# A nanobody against a Cellvibrio STAS/SEC14 protein

The target is a STAS/SEC14 domain-containing protein from Cellvibrio, possibly just one domain of it. The site covers its N-terminal strand, the adjoining sheet and a nearby helix.

Target sequence: MDYQLVITPQDGYLHVQVEGIGNYENAVAMWKQVIEACNTHGIYNILGEQYLTRTLSTSEAFDYPRLFKEVGITHKYRIAWVDNNPRTRDITEFIRDVLTSRFIGKGKLFKNVDDAKAWLLKK

Starting nanobody: QLQLQESGPGLVKPSETLSLTCTVSGGSVSDSSALWSWIRQPPGKGLEWIGHILHRGSTNYNPSLENRVTISVDTSKNQFSLKLSSVTAADTAVYYCARANQISPGAYDVQYRGQGTLVTVSS

Numbering runs sequentially along each chain, not by an antibody scheme. Every structure and effect here comes from computational prediction, not measurement. Each trial edits the baseline, the best design so far.

## CDR3 along the N-terminal strand

The binder's CDR3 pairs with the target strand through the backbones of Gly106, Tyr108 and Val110. The first trial puts glycine in place of Val110, which hydrogen-bonds to target Ile7 and rests against Thr8. This is predicted to diminish binding sharply. No reliable pose emerges, but glycine probably both removes packing and loosens the strand.

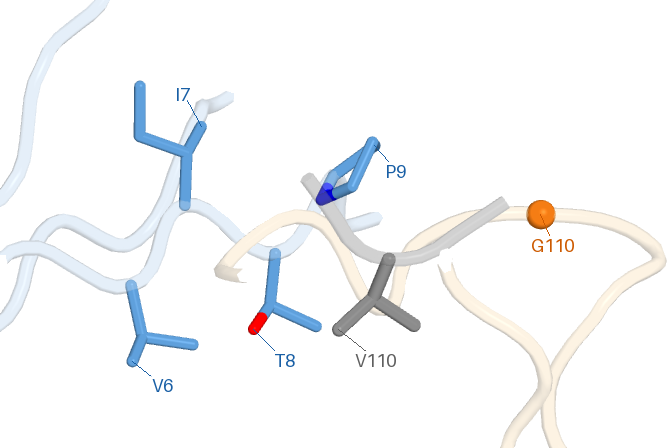
Glycine in place of Val110, laid onto the earlier pose, with the old side chain gray, the new residue orange and target Val6 to Pro9 blue. In every panel, a dashed line is a polar contact in that particular model; the text counts only contacts that most of the models share.

Leucine in place of Val110 sets a larger side chain beside target Thr8. It gives a poorer predicted binder, with an uncertain pose. Hydrophobicity alone seems insufficient, and valine's strand-favoring beta branch may matter.

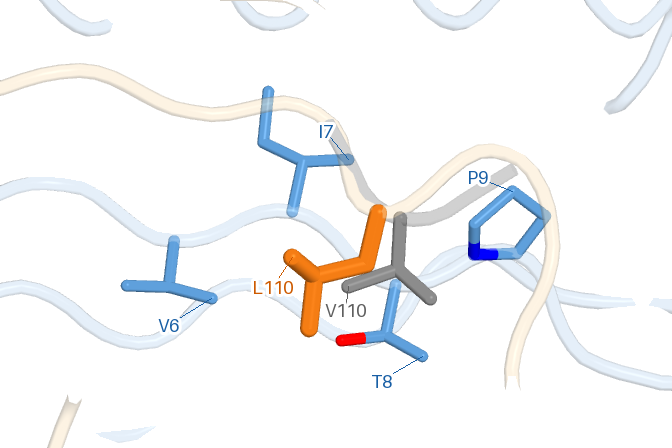
Leucine in place of Val110, beside target Val6, Ile7, Thr8 and Pro9.

Next comes leucine in place of Ala107, whose methyl touches target Leu5. The edit is predicted to be strongly deleterious. The binder cannot be placed confidently, perhaps because there is little room here.

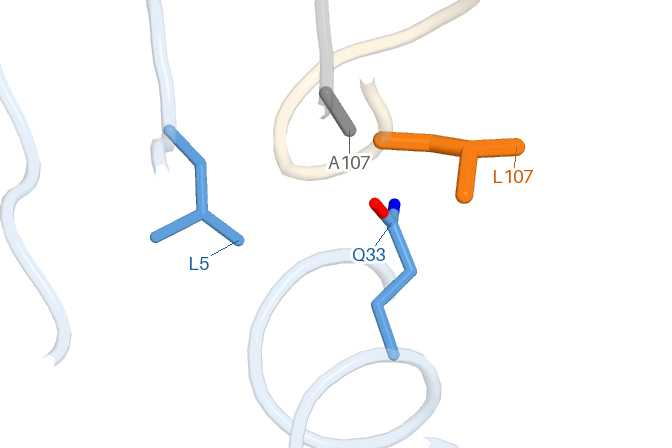
Leucine in place of Ala107, with target Leu5 and Gln33.

Leucine in place of Pro105 changes the residue lying against target Met1. The result is a much poorer predicted binder. There is no dependable pose to inspect, though proline's ring may help shape the loop.

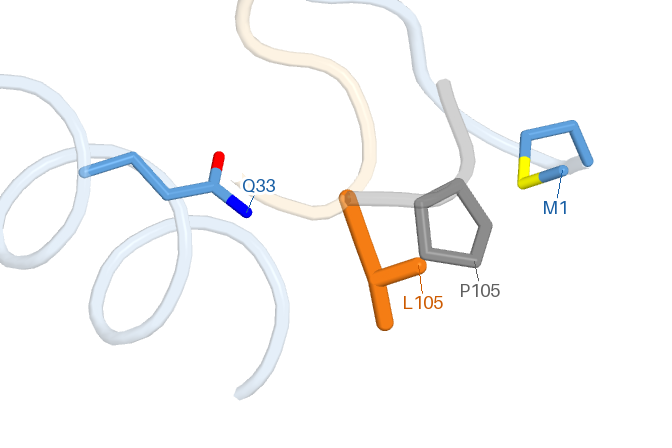
Leucine in place of Pro105, laid onto the earlier pose near target Met1 and Gln33.

Methionine in place of Pro105 offers target Met1 an unbranched partner. This is predicted to diminish binding. The pose is again unresolved, consistent with a need for proline's backbone restraint.

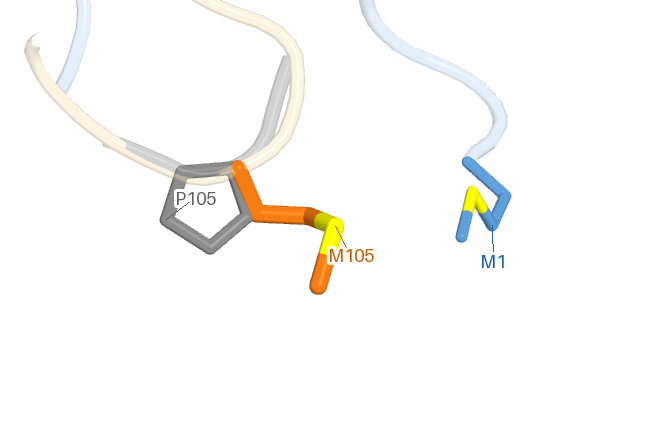
Methionine in place of Pro105, near target Met1.

## CDR3 between strand and helix

Still on the starting design, isoleucine goes in place of Asp109, which touches and hydrogen-bonds to target His41. The edit is predicted to boost binding and joins the baseline. Ile109 packs against target Ile7, Pro9 and His41, while binder Ser104 loses its hydrogen bond to target Gln33. Covering this largely nonpolar patch apparently outweighs the lost polar contacts.

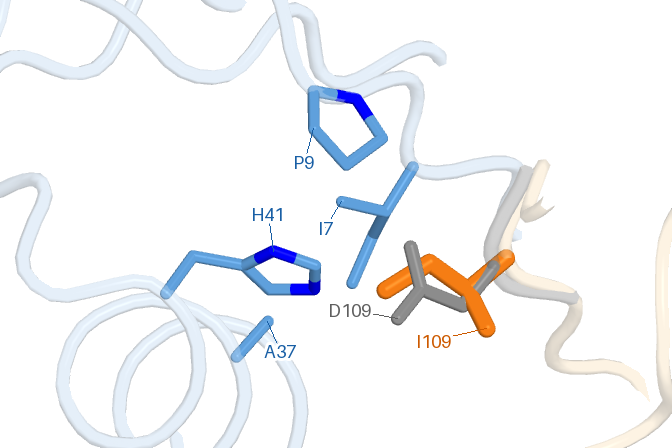
Isoleucine in place of Asp109, among target Ile7, Pro9, Ala37 and His41.

Phenylalanine in place of Tyr108 removes the hydroxyl from a residue that leans on target Gln4 and makes backbone bonds with Leu5 and Ile7. It is predicted to be neutral, and tyrosine stays. All those contacts persist, so the hydroxyl looks dispensable.

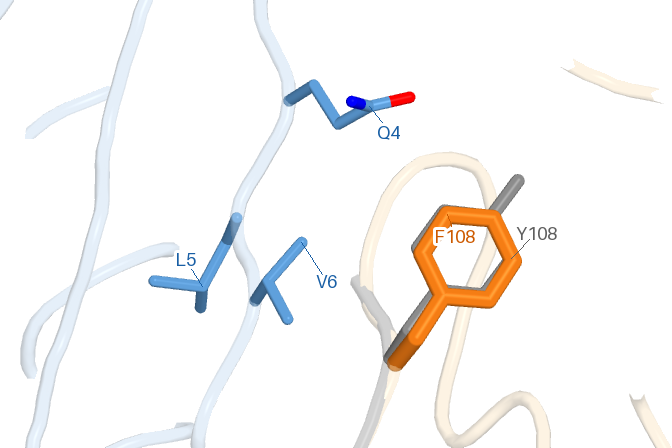
Phenylalanine in place of Tyr108, beside target Gln4, Leu5 and Val6.

In this baseline, binder Ile103 lies against target Gln33. Tyrosine in its place is predicted to diminish binding greatly. No trustworthy pose results; the ring may be too bulky beside the helix.

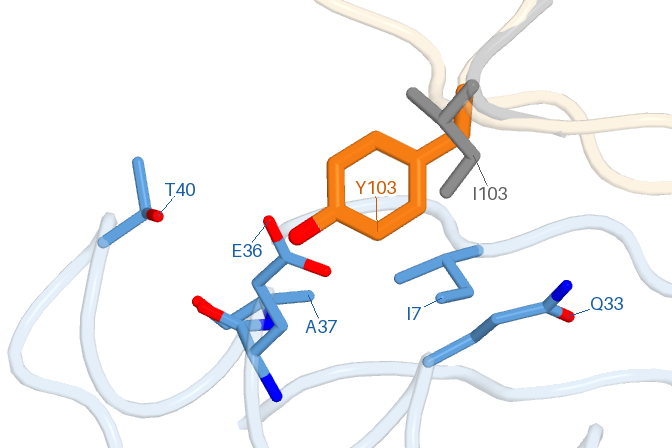
Tyrosine in place of Ile103, with target Ile7, Gln33, Glu36, Ala37 and Thr40.

Isoleucine in place of Val110 adds a carbon at the contact with target Ile7 and Thr8. Predicted binding is essentially unchanged, so valine remains. Both contacts survive, although binder Leu47 loses a backbone hydrogen bond to target His15. Set beside glycine and leucine, this supports a preference for beta branching.

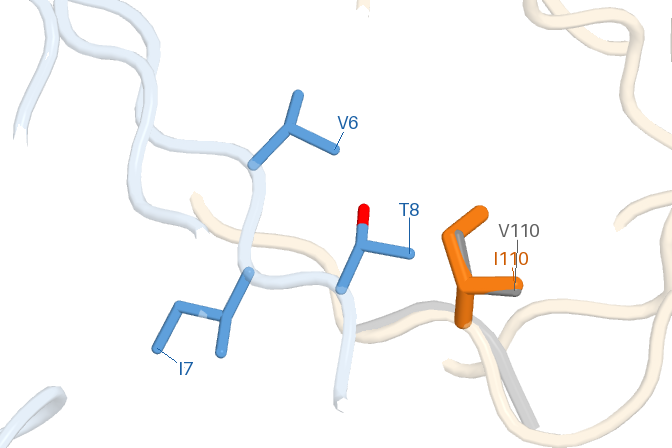
Isoleucine in place of Val110, alongside target Val6, Ile7 and Thr8.

Leucine in place of Gly106 adds a side chain where the backbone pairs with target Leu5. This variant is a poorer predicted binder. It keeps the pairing and reaches target Tyr3, but binder Pro105 leaves target Met1. The loop may need glycine's conformational freedom to seat itself.

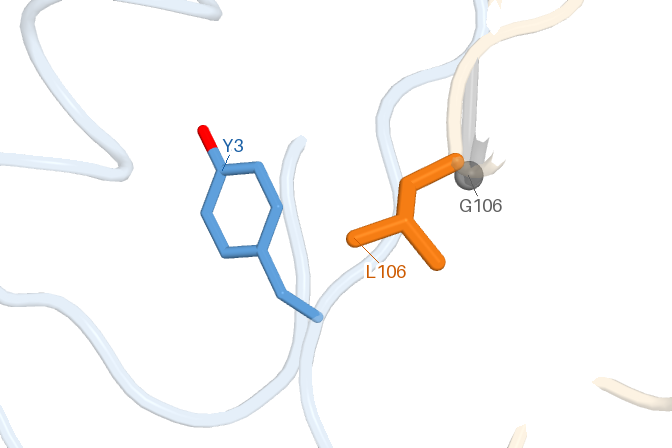
Leucine in place of Gly106, near target Tyr3.

Glutamate in place of Ile109 brings a charge to the contact with target Ile7, Pro9 and His41. The edit is predicted to be deleterious. Glu109 hydrogen-bonds to His41 without that packing, and binder Pro105 loses touch with target Met1. As with aspartate, a polar bond seems a poor exchange for nonpolar coverage.

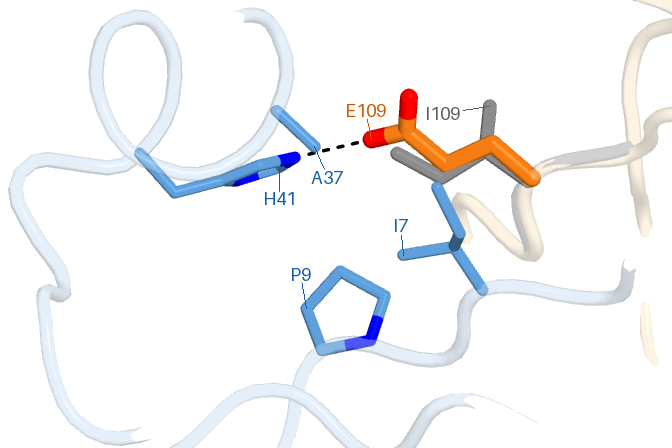
Glutamate in place of Ile109, among target Ile7, Pro9, Ala37 and His41.

Serine in place of Ile103 presents a small polar group to target Gln33. It is predicted to diminish binding. Serine hydrogen-bonds to that glutamine, while binder Ile109 slips off target Pro9, suggesting that Ile103's packing helps position the loop.

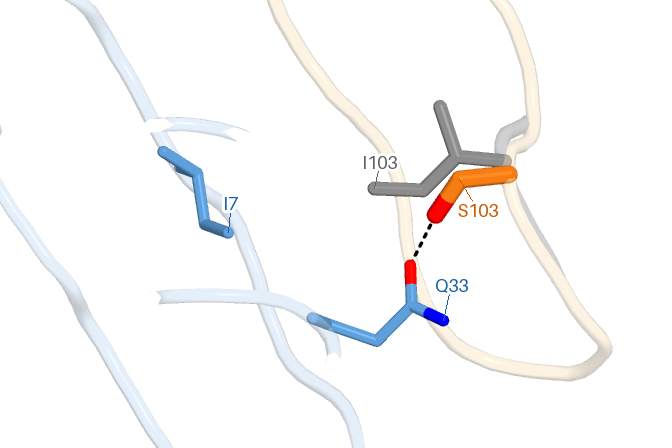
Serine in place of Ile103, with target Ile7 and Gln33.

Valine in place of Ala107 modestly enlarges the side chain against target Leu5. A poorer predicted binder results. Valine touches both Leu5 and Gln33 on the target, but binder Ile103 loses its own Gln33 contact. Together with the leucine trial, this points to crowding.

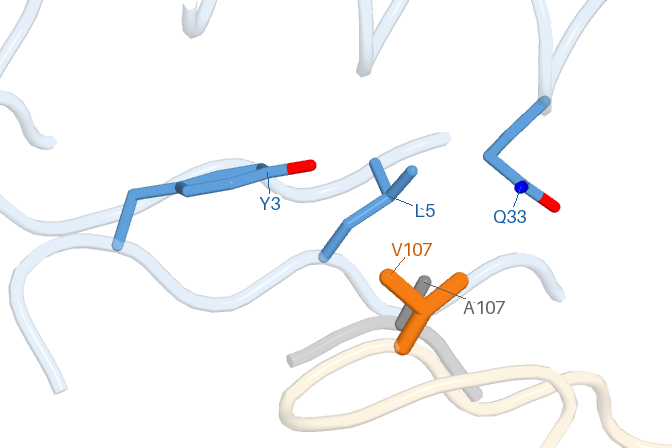
Valine in place of Ala107, with target Tyr3, Leu5 and Gln33.

## CDR2 and the face of the sheet

In CDR2, phenylalanine goes in place of Asn60, which hydrogen-bonds to target Gln4. This is predicted to boost binding greatly, and the baseline now carries Phe60 with Ile109. The ring lies against target Glu19, binder His52 gains a hydrogen bond to that glutamate, and binder Pro63 meets target Tyr51. Meanwhile, framework Leu47 gives up target Thr8 and His15. The ring probably settles the nanobody differently on the sheet, so the benefit may extend beyond its own contact.

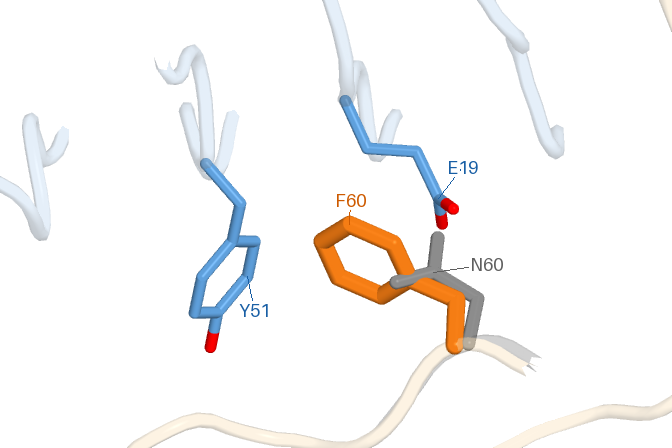
Phenylalanine in place of Asn60 near target Glu19 and Tyr51, with the old binder laid onto the new pose.

## Side chains of the paired CDR3 strand

Binder Tyr108 now contacts the target mainly through backbone bonds to Leu5 and Ile7. Valine in its place is predicted to be strongly deleterious. Those bonds remain, but binder His52 and Phe60 both lose target Glu19. Binder Leu47 returns to target Thr8 and His15, and binder Trp49 trades packing against target Gln17 for a backbone hydrogen bond. The aromatic ring may therefore support the orientation that CDR2 needs.

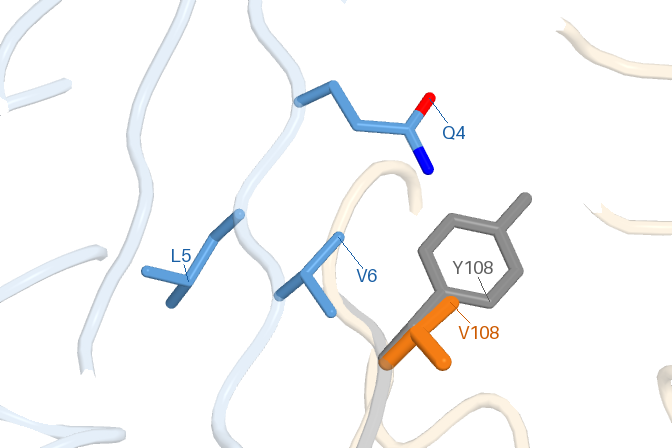
Valine in place of Tyr108, beside target Gln4, Leu5 and Val6.

Leucine in place of Ile109 moves the branch of the side chain covering target Ile7 and Pro9. The edit is predicted to be neutral, and isoleucine is retained. Leucine keeps both contacts and adds target His41, so nonpolar character seems more important here than exact shape.

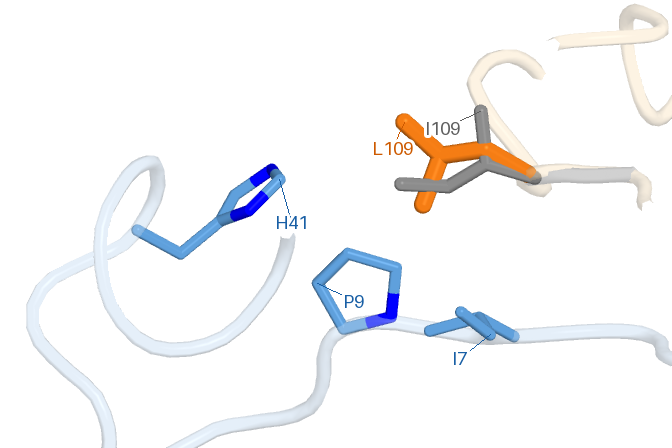
Leucine in place of Ile109, with target Ile7, Pro9 and His41.

Glycine in place of Tyr108 removes the side chain from the residue paired with target Leu5 and Ile7. It yields a far poorer predicted binder. With no credible pose, contacts cannot explain the result, but losing the ring and loosening the strand are both plausible causes.

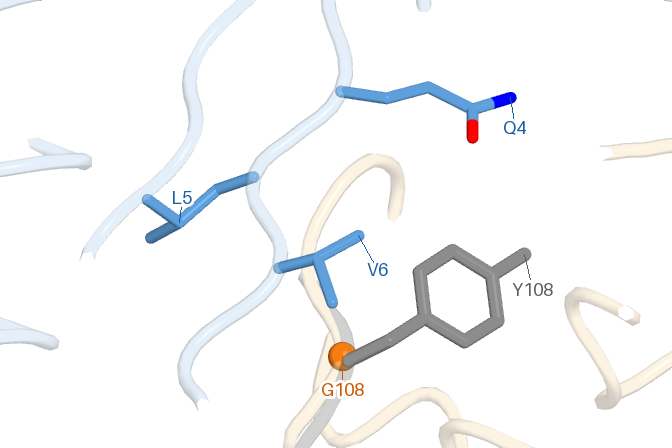
Glycine in place of Tyr108, beside target Gln4, Leu5 and Val6.

## The whole interface

The best design has phenylalanine in place of Asn60 and isoleucine in place of Asp109. It is a far better predicted binder than the start, with a moderately confident modelled interface.

Final nanobody: QLQLQESGPGLVKPSETLSLTCTVSGGSVSDSSALWSWIRQPPGKGLEWIGHILHRGSTFYNPSLENRVTISVDTSKNQFSLKLSSVTAADTAVYYCARANQISPGAYIVQYRGQGTLVTVSS

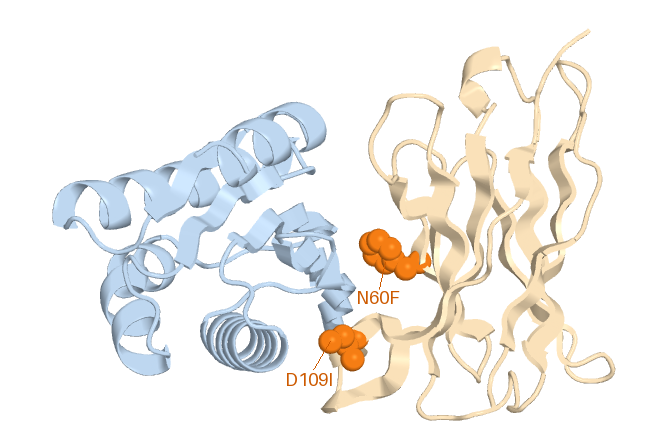
The final complex, with the target pale blue, the binder pale orange and binder Phe60 and Ile109 as orange spheres.

The predictions favor a CDR3 whose backbone at positions 106, 108 and 110 pairs with target Leu5 and Ile7. Along that loop they prefer isoleucine at 103, proline at 105, glycine at 106, alanine at 107, an aromatic ring at 108 and a beta-branched residue at 110. Binder position 109 does best with an aliphatic side chain over target Ile7 and Pro9. On the sheet, they favor binder Phe60 and His52 at target Glu19, with framework Trp49 against target Gln17 and Tyr51, and Pro63 also meeting that tyrosine. They argue against acids at 109, extra bulk at 106 or 107, tyrosine or serine at 103, glycine or leucine at 110, and giving up the rings at 105 or 108.